# Nanobody swaps against a Bacillota HTH cro/C1-type domain-containing protein

The target, an HTH cro/C1-type domain-containing protein from Bacillota: MEATIGSIIRRKRGEKGISQTRLATRIGRSPQLICDIESGRKKPSIDTLIAIAKELDISLDDIFFRK

The starting nanobody, numbered sequentially rather than by an antibody scheme: QVQLVESGGGPVEAGGSLRLSCAASGRTLSTYLVAWFRQAPGKEREFLSVLLPDGRIASIADSVKGRFTMSRDPAKITVYLQMNGLKPEDTAVYYCAALNEFPTSLNLRREDFDDWGQGTQVTVSS

Folding the sequences together gives this model.
């Protein structure tokens, strides 16, 4: 069970075989931002999280309203 | 920071409907996650529903599922809570709350919301 939004993002990105840089390019953000979000150093903005979730097929319902 | 204002509350008979509005003073809510809460007398503030910026309802409390729904206007200035089939137990002060960044932890909680409105009273008579 992942403990953070960042750990979910890292796992889902790894399952698709996409680098942090590739994900960042696809959503128009910097690779450093993706790294910071995955590590938990930064909170993602709403727009950034929606874009990541769309790219990685992440269910926002599962992130925000479980446990 | 954003100042939120709720409106549309008032008295209503059981079985009736109301639409509550939440708007931000001085900016749009187009990039915000917006939620509705309510607080009945002597009870803790209860989460009702949350709307994503893209118009999807990400969650809704079981107590109001099928009766309440959220929406945004096309300009994303105003967020609505449509309440149907109202019951006396729905009597409460209704609050909107807004958040523009997600916390790093899972599951949104009441304490994660930074900006709150003053509340609007809904009173459902039997």
């Amino acid at each position: 069970m992942e403990a953070t939004i960042g750990s979910i993002i890292r796992r889902k990105r790894g399952e698709k075989g996409i680098s942090q840089t590739r994900l960042a390019t696809r959503i128009g953000r910097s690779p450093q931002l993706i790294c910071d979000i995955e590590s938990g150093r930064k909170k993602p903005s709403i727009d950034t999280l929606i874009a990541i979730a769309k790219e990685l097929d992440i269910s926002l319902d599962d992130i925000f309203f479980r446990k | 920071q954003v100042q939120l204002v709720e409106s549309g509350g008032g008295p209503v008979e059981a079985g009736g409907s109301l639409r509550l509005s939440c708007a931000a003073s001085g900016r749009t809510l187009s990039t915000y996650l917006v939620a509705w809460f309510r607080q009945a007398p002597g009870k803790e503030r209860e989460f009702l529903s949350v709307l994503l910026p893209d118009g999807r309802i990400a969650s809704i409390a079981d107590s109001v599922k099928g009766r309440f729904t959220m929406s945004r206007d096309p300009a994303k200035i105003t967020v609505y809570l449509q309440m149907n089939g109202l019951k006396p137990e729905d009597t409460a002060v209704y609050y909107c709350a807004a958040l523009n960044e997600f916390p790093t932890s899972l599951n949104l909680r009441r304490e994660d919301f930074d900006d709150w409105g003053q509340g609007t009273q809904v009173t459902v008579s039997s």

All structures and effects described here are a model's predictions, plausible but untested by experiment.

## CDR3 and CDR1

In round 1, the binder swap L108I was predicted to leave binding about unchanged. In CDR3, L108 had rested against target F64 and F65, with a backbone hydrogen bond to F64. Isoleucine kept only the packing against F64, so the contacts alone did not explain the tie. The starting design remained the running best.

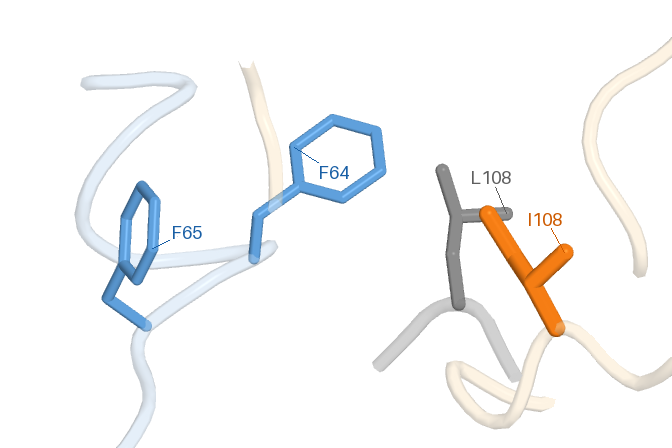
L108I beside target F64 and F65, with the old side chain gray, the new one orange and target residues blue. In every panel, a dashed line is a polar contact in that particular model; only those that persist from model to model count as bonds in the text.

Round 2, L33K+P103S, was predicted to weaken binding. Binder L33 in CDR1 had lain against target I46, while P103 in CDR3 only grazed target I5 and K43. The variant could not be placed reliably. A charge beside a hydrophobic residue or a loop loosened by losing proline could have been responsible.

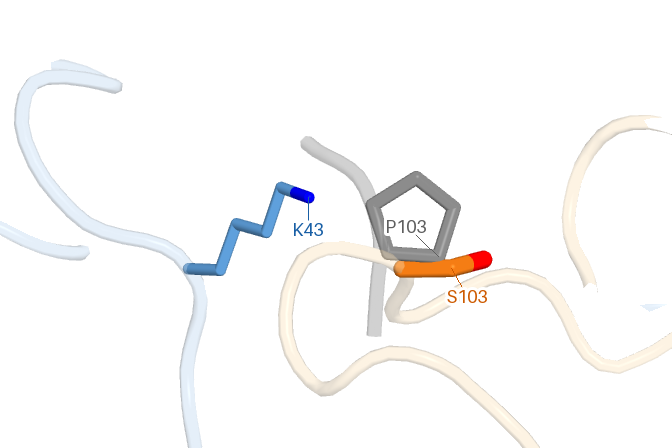
P103S near target K43, with the variant overlaid on the earlier pose.

Weaker binding was also predicted for F102V+N107Q in round 3. Binder F102 had nestled among target I5, I46, L49 and F64, and N107 had hydrogen-bonded to the target backbone at I63 and R66. No dependable complex emerged. Valine may have been too small for that hydrophobic patch, though its effect could not be separated from glutamine's.

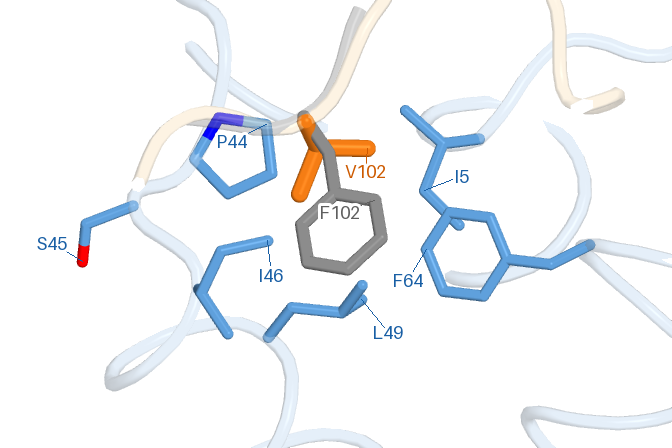
F102V among target I5, P44, I46, L49 and F64.

Round 4 tried P103M alone, which was predicted to weaken binding. The model gave no trustworthy placement. Since the proline had hardly met the target, its value probably lay in restricting the CDR3 backbone, which flexible methionine cannot do.

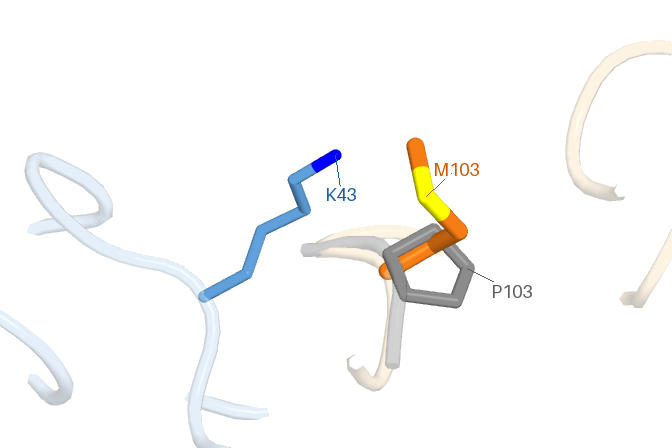
P103M near target K43.

L33F, in round 5, was likewise predicted to weaken binding. Leucine had fitted against target I46, whereas the variant's position was uncertain. Phenylalanine is also hydrophobic, so size and shape seemed to matter here as well.

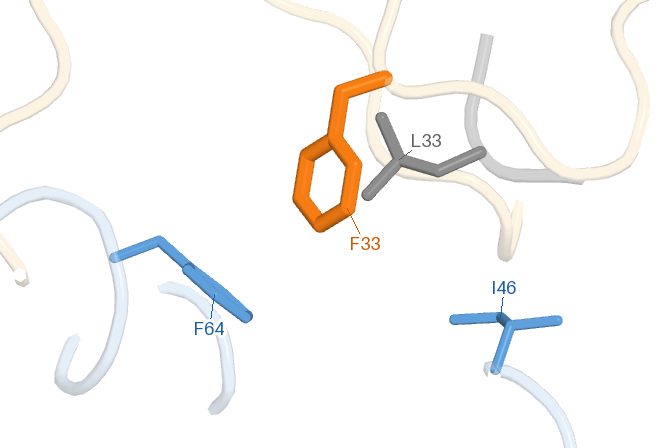
L33F beside target I46 and F64.

In round 6, F102W was predicted to strengthen binding and became the running best. Tryptophan kept the backbone hydrogen bond to target P44 and the contacts with I5, I46 and L49, while trading packing against F64 for P44 and I63. Its larger ring probably filled the patch better. Elsewhere, binder T104 lost contact with target K43, and binder L108 lost its backbone bond to target F64.

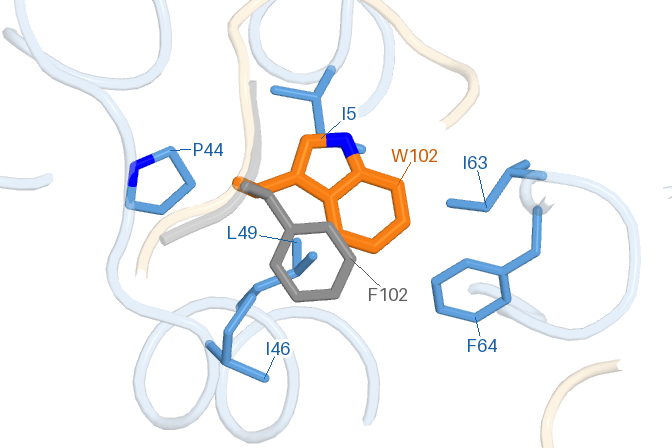
F102W among target I5, P44, I46, L49, I63 and F64.

Round 7 added L106Y+L108I, which was predicted to strengthen binding, and both swaps were carried forward. Y106 stayed against target I5 and I8, gave up A3 and I63, and hydrogen-bonded to the backbone of target S59. Position 108 went from resting on target F65 to touching I63 and forming backbone bonds with I63 and F65.

Binder A58 also gained backbone bonds to target D62 and I63, although binder T31 lost its contact with target D47 and binder N100 its bond to target I46. The target's C-terminal tail appeared to have settled differently. L108I had been neutral alone, but that was before W102 arrived, so neither swap could take sole credit.

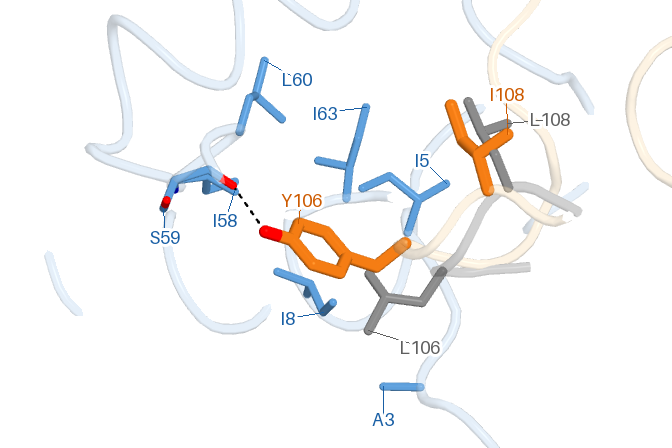
L106Y+L108I with target A3, I5, I8, S59 and I63.

## CDR2 and the target's C-terminal tail

P53V, in round 8, was predicted to weaken binding greatly. The CDR2 proline had sat against I46 and I50 on a target helix, but valine found no lasting contact. Despite some gains elsewhere, binder L52 left target L60 and binder A58 lost its backbone bonds to the tail. Proline's ring may have both supplied contact and shaped CDR2.

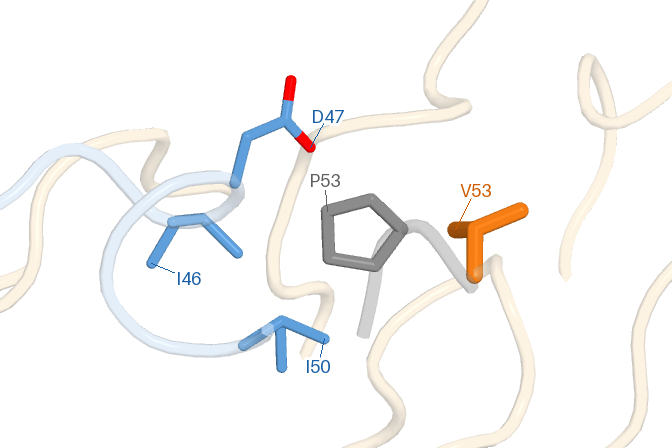
P53V beside target I46, D47 and I50.

Round 9, I108Y, was predicted to weaken binding sharply. Isoleucine had paired its backbone with target I63 and F65, and with tyrosine the model found no convincing arrangement. The bulky ring perhaps obstructed that close approach.

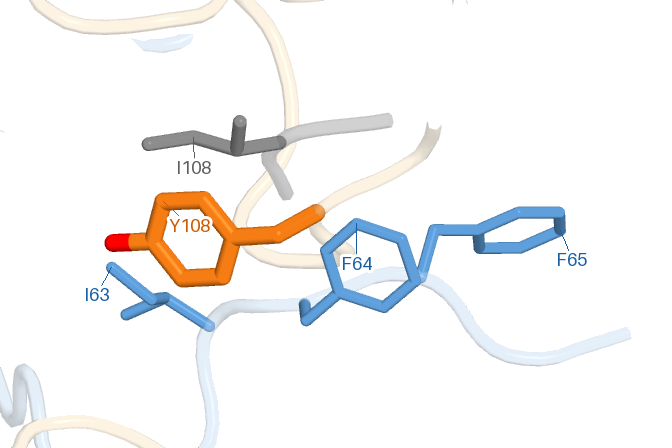
I108Y overlaid on the earlier pose, near target I63, F64 and F65.

Much weaker binding was predicted for L52F+E101S in round 10. F52 retained target I50 and L60 and reached I63, while S101 only brushed target K43, where glutamate had packed. Binder V50 lost target I63, and binder A58 again lost its backbone bonds to the tail. The new ring may have displaced useful neighbors, but serine could also have contributed.

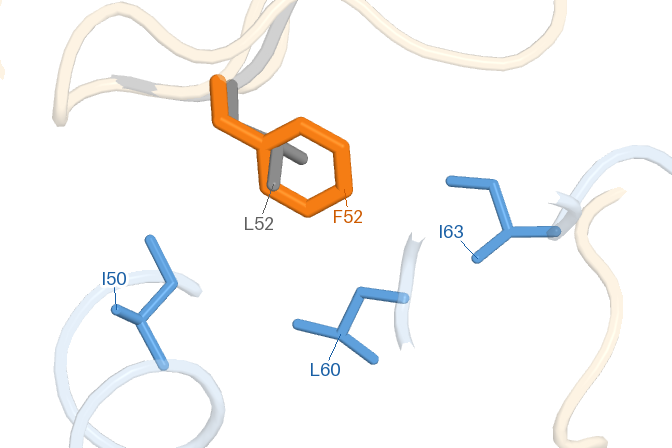
L52F with target I50, L60 and I63.

## CDR3 and the target's N-terminal end

Round 11, Y106F, made little difference to predicted binding, so tyrosine stayed. Phenylalanine lost the bond to target S59 but kept I5 and I8, added I58, L60 and I63, and formed a backbone bond with A3. The hydroxyl thus looked dispensable, perhaps because extra hydrophobic contact compensated.

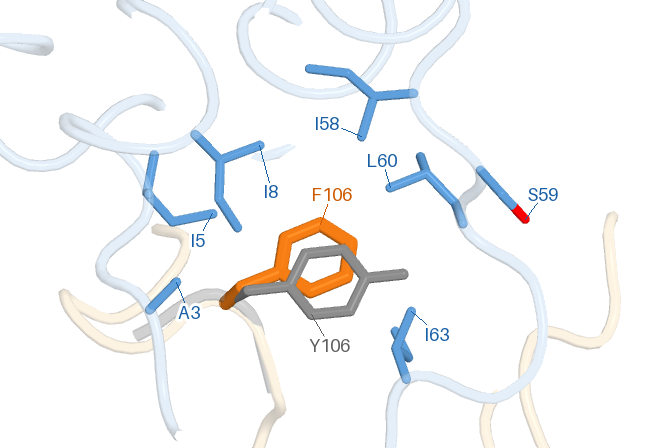
Y106F among target A3, I5, I8, I58, S59, L60 and I63.

T31G+S105R, in round 12, left predicted binding about level and was not kept. Position 31 remained at the fringe of target I46 and D47. Arginine formed a salt bridge with target E2, which serine had scarcely reached. Such bridges often gain little because both charges must shed water, though glycine might also have masked a benefit.

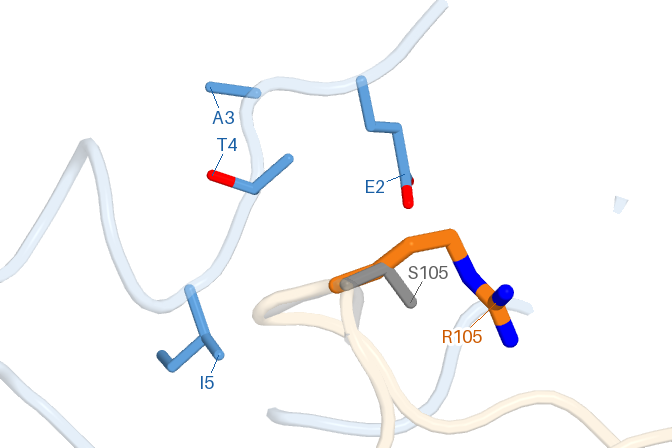
S105R beside target E2, A3, T4 and I5.

In round 13, T104L was predicted neither to strengthen nor to weaken binding, and threonine remained. The side chain's contacts shifted from target T4 to G40 and K43, while the backbone bond to target I5 persisted. That bond may have mattered more than the side chain's identity.

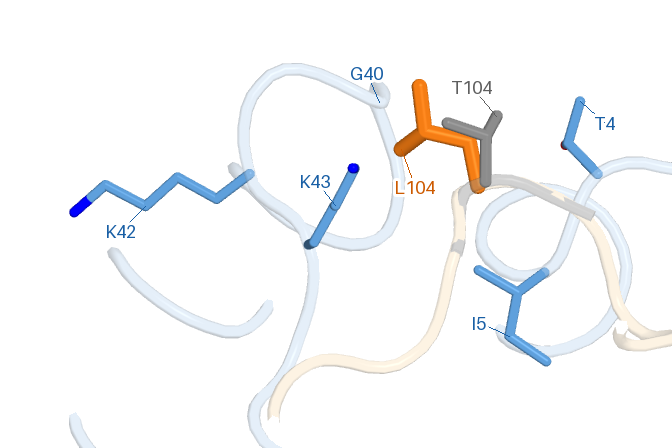
T104L with target T4, I5, G40 and K43.

Round 14's R109S was also predicted to be about neutral, leaving the running best unchanged. Serine gave up arginine's salt bridge to target E2 and most of its contact with target F65, and binder S59 lost its bond to target D62. These interactions apparently added little overall.

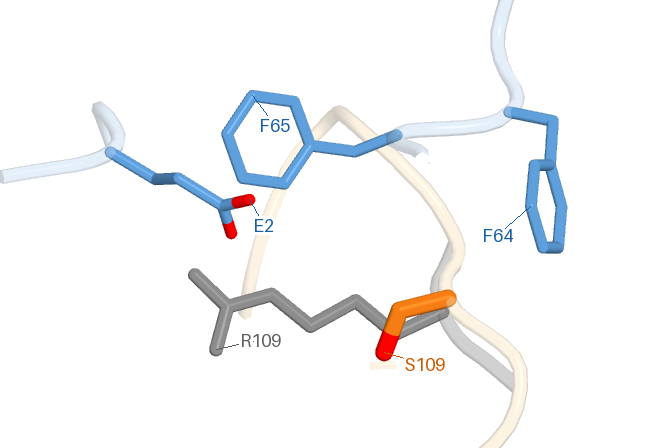
R109S near target E2, F64 and F65.

## The hydrophobic patch and its rim

W102Y, in round 15, was predicted to weaken binding substantially. Tyrosine gained target F64 and a hydrogen bond to the backbone of I63, but lost tryptophan's contacts with I46 and L60. Binder framework residues F37 and F47 also parted from target F64. The new bond seemingly could not repay the disturbed hydrophobic packing.

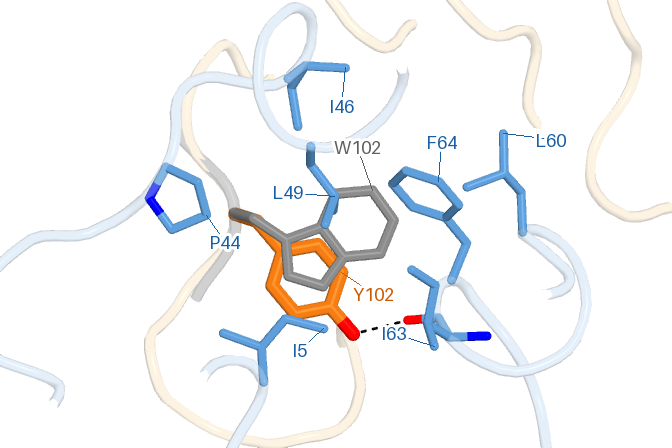
W102Y among target I5, P44, I46, L49, L60, I63 and F64.

Round 16, S105Y, was predicted to strengthen binding and gave a new running best. Where serine had only skimmed the target's N-terminal end, tyrosine lay against E2 and T4, and neighboring binder Y106 gained contact with target I63. A broad ring probably covered surface that serine could not reach.

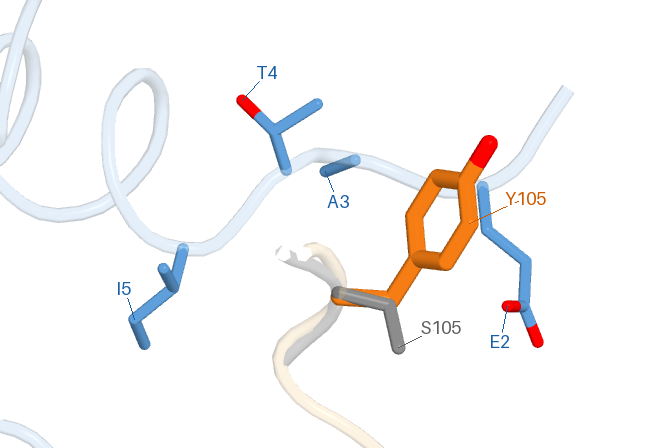
S105Y beside target E2, A3, T4 and I5.

In round 17, S59L+Y106I was predicted to weaken binding severely. Binder S59 in CDR2 had hydrogen-bonded to target D62 and the backbone of I63 and F64, while binder Y106 had touched target I5, I8, S59 and I63. The variant had no reliable placement. Leucine lacks serine's hydroxyl and isoleucine lacks tyrosine's reach, so either loss, or both, may have mattered.

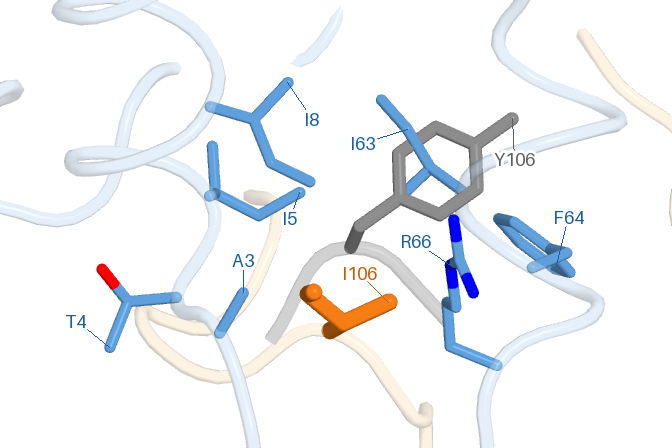
Y106I with target A3, T4, I5, I8, I63, F64 and R66.

## The interface as a whole

The overall best design carried F102W+S105Y+L106Y+L108I and was predicted to bind far more strongly than the start, with a confidently modelled interface.

Its sequence: QVQLVESGGGPVEAGGSLRLSCAASGRTLSTYLVAWFRQAPGKEREFLSVLLPDGRIASIADSVKGRFTMSRDPAKITVYLQMNGLKPEDTAVYYCAALNEWPTYYNIRREDFDDWGQGTQVTVSS

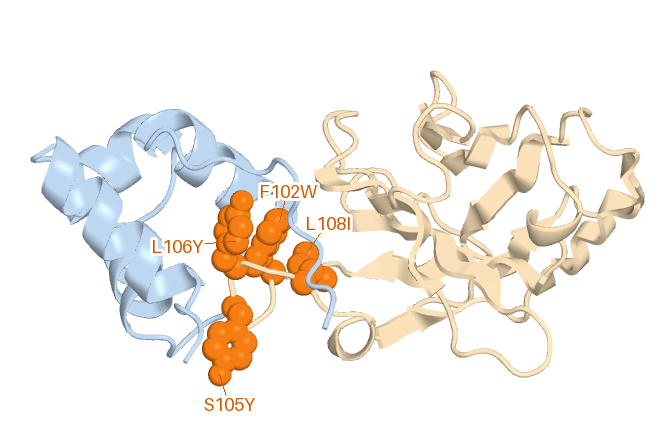
The final complex, with the target pale blue, the binder pale orange and the changed side chains as orange spheres.

The predictions favored a binder that covered the target's hydrophobic patch and hydrogen-bonded to its backbone. At binder position 102, tryptophan did best, spanning target I5, P44, I46, L49, L60 and I63. Tyrosine suited 105, and either tyrosine or phenylalanine served at 106. Binder L33 and P53 supplied compact nonpolar contact with target I46, and L52 with target I50 and L60. Along the target's tail, the favored design used the backbones of binder A58 and I108, together with the small, polar binder S59.

The predictions argued against phenylalanine at binder position 33, tyrosine at 102 or 108, and replacing the prolines at 53 and 103. Cautions about positions 52, 59, 101 and 107 were less certain because those swaps came in pairs. Positions 104 and 109 tolerated the swaps tried, and salt bridges to target E2 brought no clear predicted gain.